A helical glutamine stands out on this target, a bacterial DUF3764 domain-containing protein: all three CDR loops of the starting nanobody hydrogen-bond to it. Two methionines lie close by.

Target: MTETTVLDFRLSNSFEEYRDHMNAPEQQAMFAQMGVSTFYIGVCKDDPTRATVMFQGPENVLHDVFINPETKPVVEASGHVYDGTVITRWLA

Starting nanobody: EVQLVESGGGVVQPGGSLRLSCVASRIDFSKSAMAWYRQTPGNQRDWLATIFVDGRTLYADSVKGRFTVSRDNAKNTVYLQMNSLRPEDTALYYCRDARTGYWGQGTLVTVSS

Here is the predicted structure of the unmutated complex.
Amino acid sequence: MTETTVLDFRLSNSFEEYRDHMNAPEQQAMFAQMGVSTFYIGVCKDDPTRATVMFQGPENVLHDVFINPETKPVVEASGHVYDGTVITRWLA
Amino acid sequence: EVQLVESGGGVVQPGGSLRLSCVASRIDFSKSAMAWYRQTPGNQRDWLATIFVDGRTLYADSVKGRFTVSRDNAKNTVYLQMNSLRPEDTALYYCRDARTGYWGQGTLVTVSS
Repeated sequence: MTETTVLDFRLSNSFEEYRDHMNAPEQQAMFAQMGVSTFYIGVCKDDPTRATVMFQGPENVLHDVFINPETKPVVEASGHVYDGTVITRWLA
Repeated sequence: EVQLVESGGGVVQPGGSLRLSCVASRIDFSKSAMAWYRQTPGNQRDWLATIFVDGRTLYADSVKGRFTVSRDNAKNTVYLQMNSLRPEDTALYYCRDARTGYWGQGTLVTVSS
């Protein structure tokens, strides 16, 4: 079962820096090892400190890793402010 | 099709140790992060640990410091070393190929005095 995970979060860096980090080969290789791909990365038009990313992958794989507190430093290296992230999960 | 076979489960007293193994076939093991989960009756499977191809690891708080995940890429095998076992660790333990989402059949661990 394929799962879409949507994260809505604050940025501590510019959106361009976040986007470049997410598109970096090392980051994409980590996602690929988890069967996860990004299919949307965007910044809020009315608030440039707010962003959304959408992932597709195997059920529970991204979510289980993301919610572990050990992931916070890894996530925040991208400029994604971990605390306050809103997570929604969708099945097709 | 992916096949994951867990082994090493058994009965152990509290404070004891067990080492679980998971042998993978028909996957490109060199491209997959591998994960361990466990399940108690009536509950969803709980994630425990993930190990990436380069050996980086992530652990759930409930097992950090007691469980160690490792991998041997030459043998297509991932391991879970479980120390300081407690009765609440009693569960069916599953290996999962994170890249494909496929599950093993599970190996039972029982911790009882």

Every structure and binding outcome here is computed by a model, not measured. Numbering is sequential along each chain, not an antibody scheme, and residues are the binder's unless marked as the target's. The parent is the best design so far.

## Mutant 1

The binder bearing V to N at position 53, R to I at 96 and G to S at 101 is predicted to engage the target far less tightly than the parent does. In the parent, V53 lies against target Q33, R96 hydrogen-bonds to the backbone of target E59, and G101 grazes target P58. The mutant cannot be placed reliably, so no single swap takes the blame.

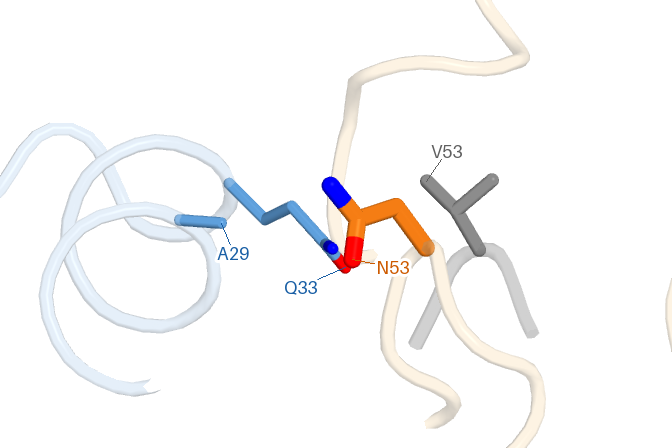
V to N at position 53 on the parent's pose, with the old side chain gray, the new one orange, and target A29 and Q33 blue. Throughout, dashed lines are the polar contacts of just the one model drawn; the text follows the consensus of the predictions, so the two can differ.

## Mutant 2

Swapping S to G at position 32, Y to H at 59 and R to Y at 96 makes predicted binding much weaker. S32 only brushes target Q33, while Y59 bonds to target N68 through its backbone, which histidine could also supply. Losing the R96 hydrogen bond may matter, but there is no dependable pose to check.

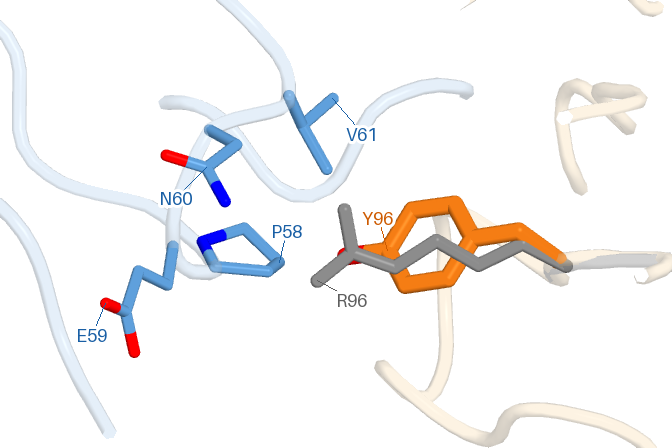
R to Y at position 96 on the parent's pose, near target P58, E59, N60 and V61.

## Mutant 3

With F to L at position 52, modelled recognition of the target is far poorer than in the parent. This CDR2 ring rests on target M30, Q33 and M34. The mutant finds no convincing placement, plausibly because leucine covers less of that methionine patch.

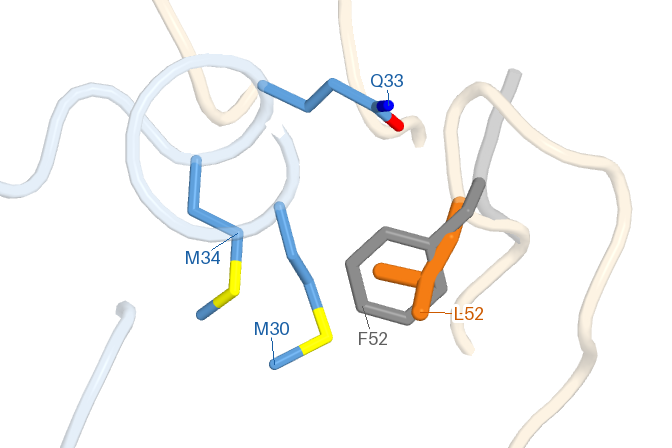
F to L at position 52 on the parent's pose, with target M30, Q33 and M34.

## Mutant 4

Note on K to Q at position 31, V to I at 53 and A to G at 98: predicted affinity drops sharply. K31 and A98 make only glancing contacts in the parent, and V53 sits against target Q33. The mutant's position is uncertain, and the contacts do not explain so large a loss.

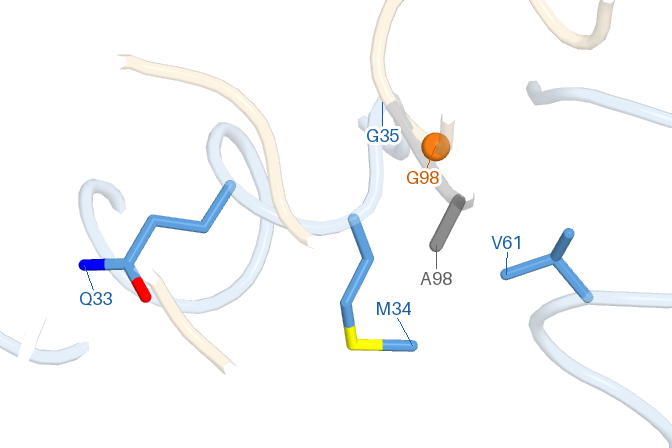
A to G at position 98, beside target Q33, M34, G35 and V61.

## Mutant 5

The mutant with A to Y at position 33, R to F at 56 and R to V at 99 is expected to bind far less avidly than the parent. A33 and R99 both form backbone-to-backbone hydrogen bonds with target Q33, and R56 leans on target M30. Tyrosine may crowd that close approach, though no reliable pose confirms it.

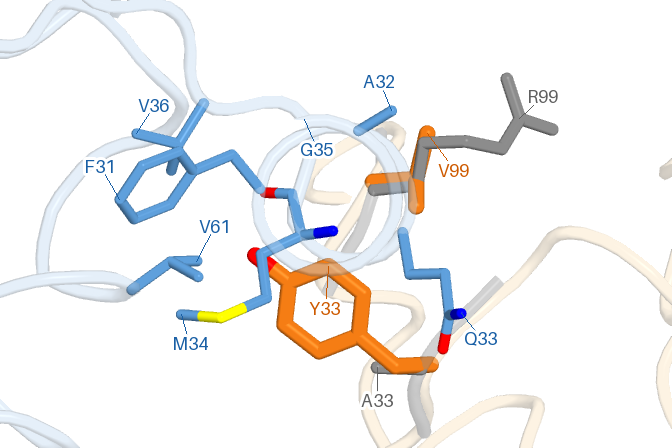
A to Y at position 33 and R to V at 99 on the parent's pose, around target Q33 and M34.

## Mutant 6

With K to L at position 31, A to L at 98 and T to N at 100, the binder's predicted hold on the target tightens greatly. Where alanine hardly reached the surface, L98 in CDR3 nestles against target M34 and V61. L31 stays peripheral and N100 has no lasting contact, so nonpolar burial at 98 is the likeliest cause, although this mutant does not isolate it.

Elsewhere, F52 and L58 gain contact with target V65, while framework Y37 and W47 release target D64. This mutant becomes the parent, with all three swaps.

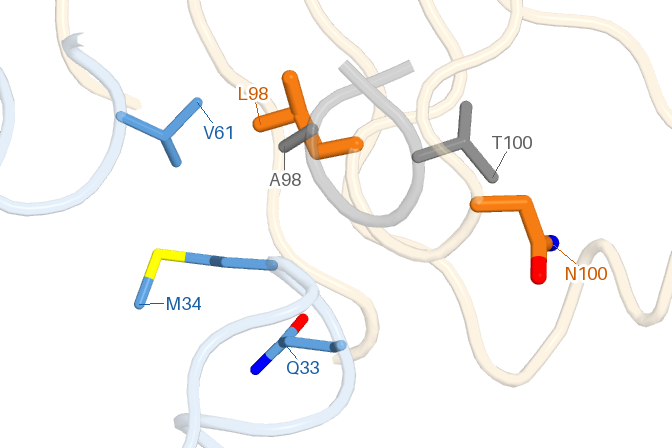
A to L at position 98 and T to N at 100, with target Q33, M34 and V61.

## Mutant 7

The binder bearing F to H at position 52, R to F at 96 and R to E at 99 is predicted to engage far less tightly than the parent. Parent R99 hydrogen-bonds to the backbones of target A32 and Q33, whereas R96 is now marginal. No credible complex emerges; a more polar ring at 52 and a reversed charge at 99 are both suspects.

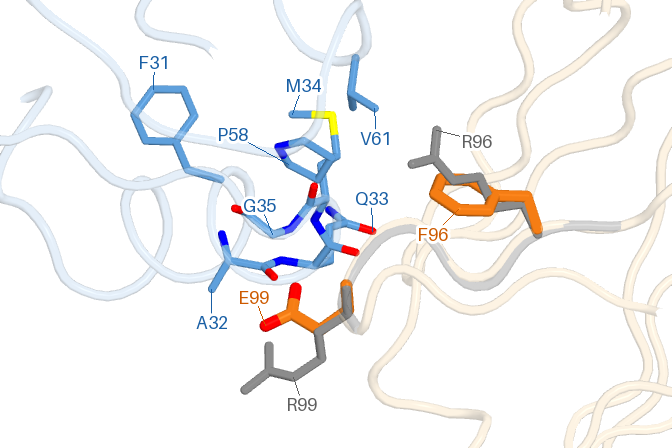
R to E at position 99 and R to F at 96 on the parent's pose, near target A32, Q33, P58 and V61.

## Mutant 8

Swapping L to I at position 98 makes computed binding much weaker. Leucine's fit against target M34 and V61 gives way to an uncertain pose. The two residues are equal in size, so shape probably matters: isoleucine branches closer to the backbone.

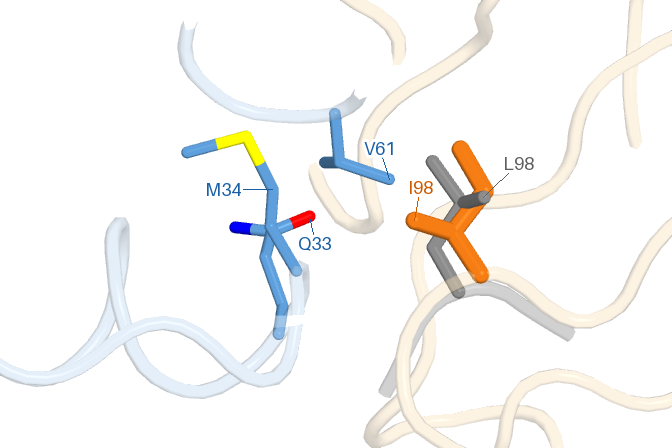
L to I at position 98, beside target Q33, M34 and V61.

## Mutant 9

In the mutant with R to W at position 56, predicted recognition improves over the parent. Arginine only skimmed target M30 and V74, whereas tryptophan settles onto V74, its broad ring presumably suiting that nonpolar side chain. L58 also gains target T71, while F52 loses target V65. This is the new parent.

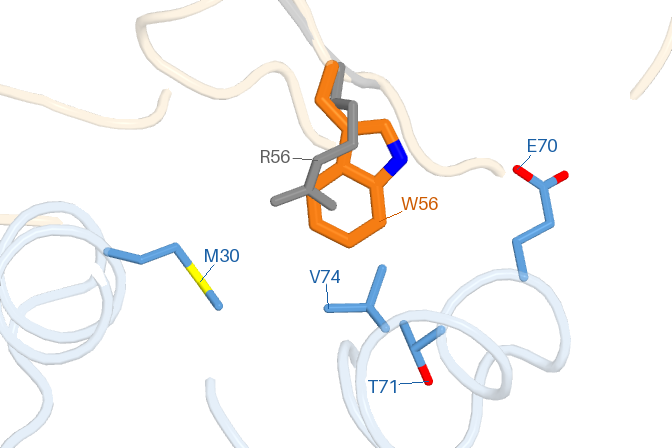
R to W at position 56, with target M30, E70, T71 and V74.

## Mutant 10

Note on F to R at position 52, L to V at 98 and R to N at 99: predicted affinity falls steeply. F52 and L98 share target M34, so a charge at one and a shorter chain at the other could uncover it. The mutant has no trustworthy pose, and the swap at 99, beside target Q33, may contribute.

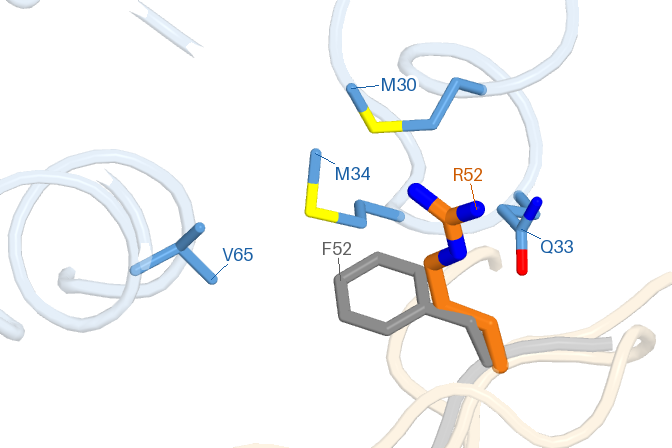
F to R at position 52 on the parent's pose, with target M30, Q33, M34 and V65.

## Mutant 11

The mutant with T to N at position 57, L to W at 98 and R to I at 99 is expected to bind much less avidly than the parent. T57 merely grazes target E70. Tryptophan may overfill the space by target M34 and V61, and isoleucine has no side-chain donor for target A32, but the placement is too uncertain to tell.

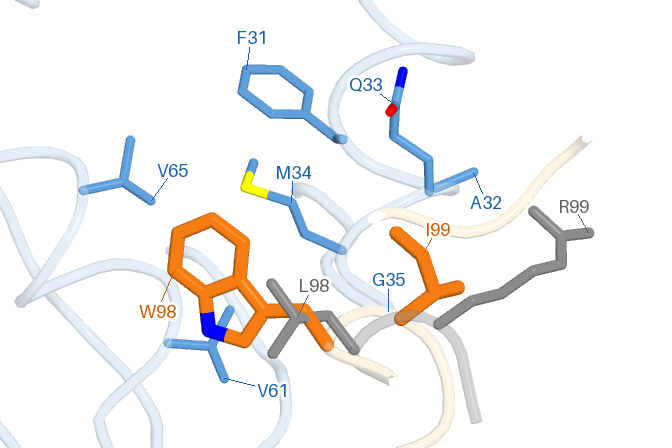
L to W at position 98 and R to I at 99 on the parent's pose, near target A32, Q33, M34 and V61.

## Mutant 12

With A to N at position 33, F to N at 52 and W to T at 56, the modelled hold loosens greatly. The rings covering target M30, M34 and V74 both go, and a larger residue arrives beside target Q33. No firm pose results, and lost nonpolar contact is one plausible reason.

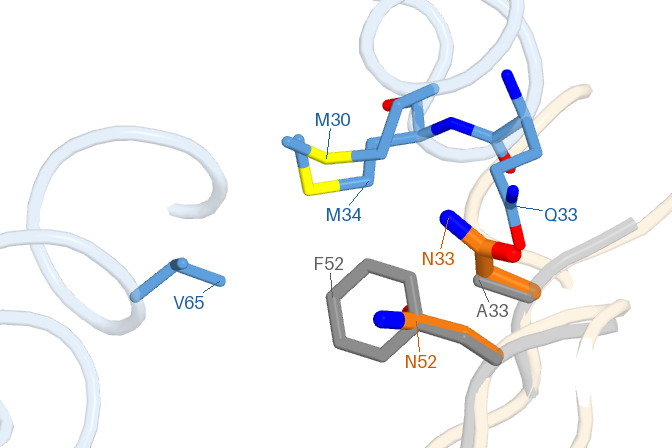
F to N at position 52 and A to N at 33 on the parent's pose, with target M30, Q33, M34 and V65.

## Mutant 13

The binder bearing S to H at position 32, R to V at 96 and R to Y at 99 is predicted to engage far less tightly than the parent. Y99 lies against target A32 and Q33 but loses both of arginine's hydrogen bonds, which may be the main cost. H32 stays marginal and V96 makes no steady contact. Framework gains, Y37 to target D64 and K64 against target E70, do not compensate.

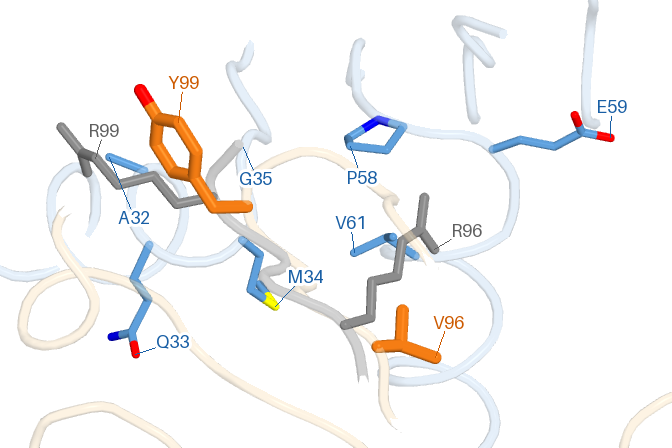
R to Y at position 99 and R to V at 96, near target A32, Q33, P58 and E59.

## Mutant 14

Swapping F to L at position 52, now alongside W56 and L98, makes predicted binding weaker. Leucine keeps target Q33 and M34 but misses M30, and W56 comes off target V74. The phenylalanine ring seems both to span the methionines and to support its neighbour.

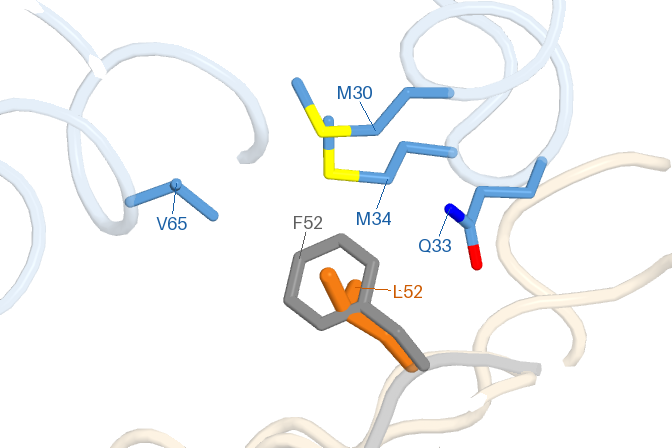
F to L at position 52, with target M30, Q33, M34 and V65.

## Mutant 15

In the mutant with F to E at position 52, computed recognition is far poorer than in the parent. No reliable pose remains. A carboxylate is costly to bury and probably a poor partner for target M30 and M34, which the ring covered.

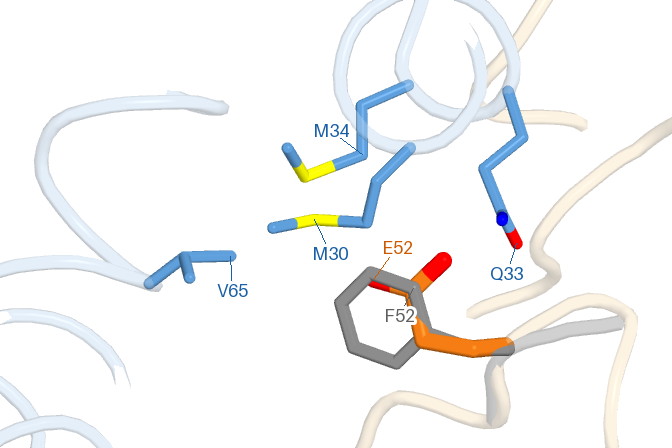
F to E at position 52 on the parent's pose, with target M30, Q33, M34 and V65.

## Mutant 16

Note on W to I at position 56: predicted affinity weakens greatly. Isoleucine loses target V74 and keeps no steady contact, suggesting that this position needs reach and not just a nonpolar side chain. New hydrogen bonds from Y37, Y59 and R96 to target D64, E70 and E59, respectively, do not offset the loss.

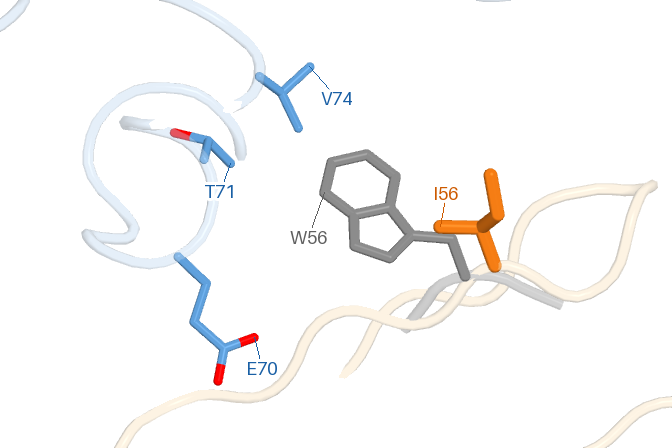
W to I at position 56, with target E70, T71 and V74.

## Mutant 17

The mutant with L to E at position 31 is expected to bind about as well as the parent. Either side chain just brushes target Q33, which suggests that leucine here adds little. The parent keeps L31.

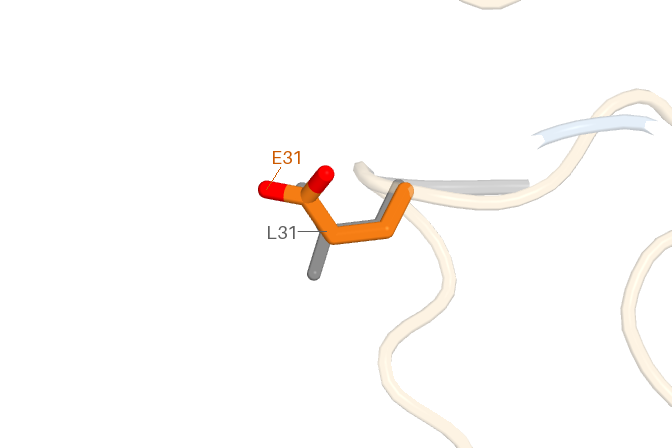
L to E at position 31, with no target residue close enough to draw.

## Mutant 18

With V to N at position 53, the predicted hold is essentially unchanged. Asparagine keeps the backbone bond and packing with target Q33 and adds another hydrogen bond to it. W56 gains target T71, while R99 trades its bond to target A32 for simple packing, so the changes may cancel. The parent keeps V53.

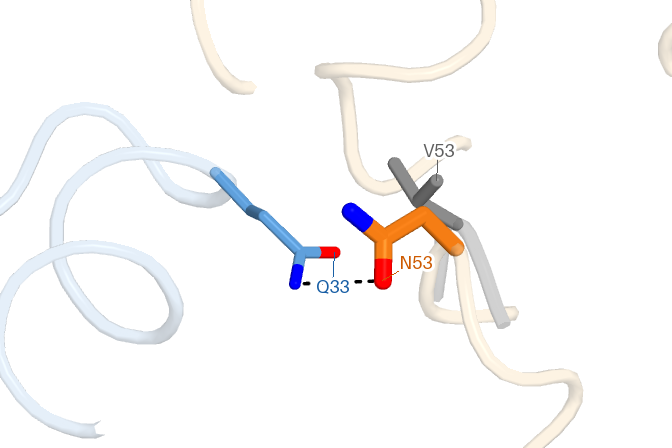
V to N at position 53, beside target Q33.

## The design and the site

The best design is mutant 9, carrying K to L at position 31, R to W at 56, A to L at 98 and T to N at 100. It is predicted to bind far better than the start, with moderate confidence in the interface.

Final nanobody: EVQLVESGGGVVQPGGSLRLSCVASRIDFSLSAMAWYRQTPGNQRDWLATIFVDGWTLYADSVKGRFTVSRDNAKNTVYLQMNSLRPEDTALYYCRDLRNGYWGQGTLVTVSS

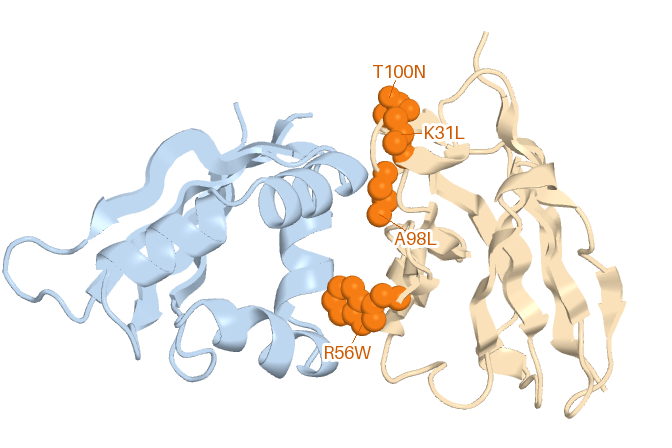
The final complex, target pale blue and binder pale orange, with side chains that differ from the start as orange spheres.

The predictions favor well-fitted nonpolar side chains at three positions: phenylalanine at 52 across target M30 and M34, leucine at 98 against target M34 and V61, and tryptophan at 56 on target V74. They also favor keeping the backbone hydrogen bonds from A33, V53 and R99 to target Q33, although the case for a small residue at 33 and arginine at 99 rests on combined swaps. L58 against target V65, E70 and T71, the Y59 backbone bond to target N68, and the K64 salt bridge to target E70 complete the interface.

Position 31 tolerates glutamate and position 53 asparagine. The predictions disfavor a smaller or charged residue at 52, and isoleucine at either 56 or 98, where nonpolar character appears to need the matching reach and shape.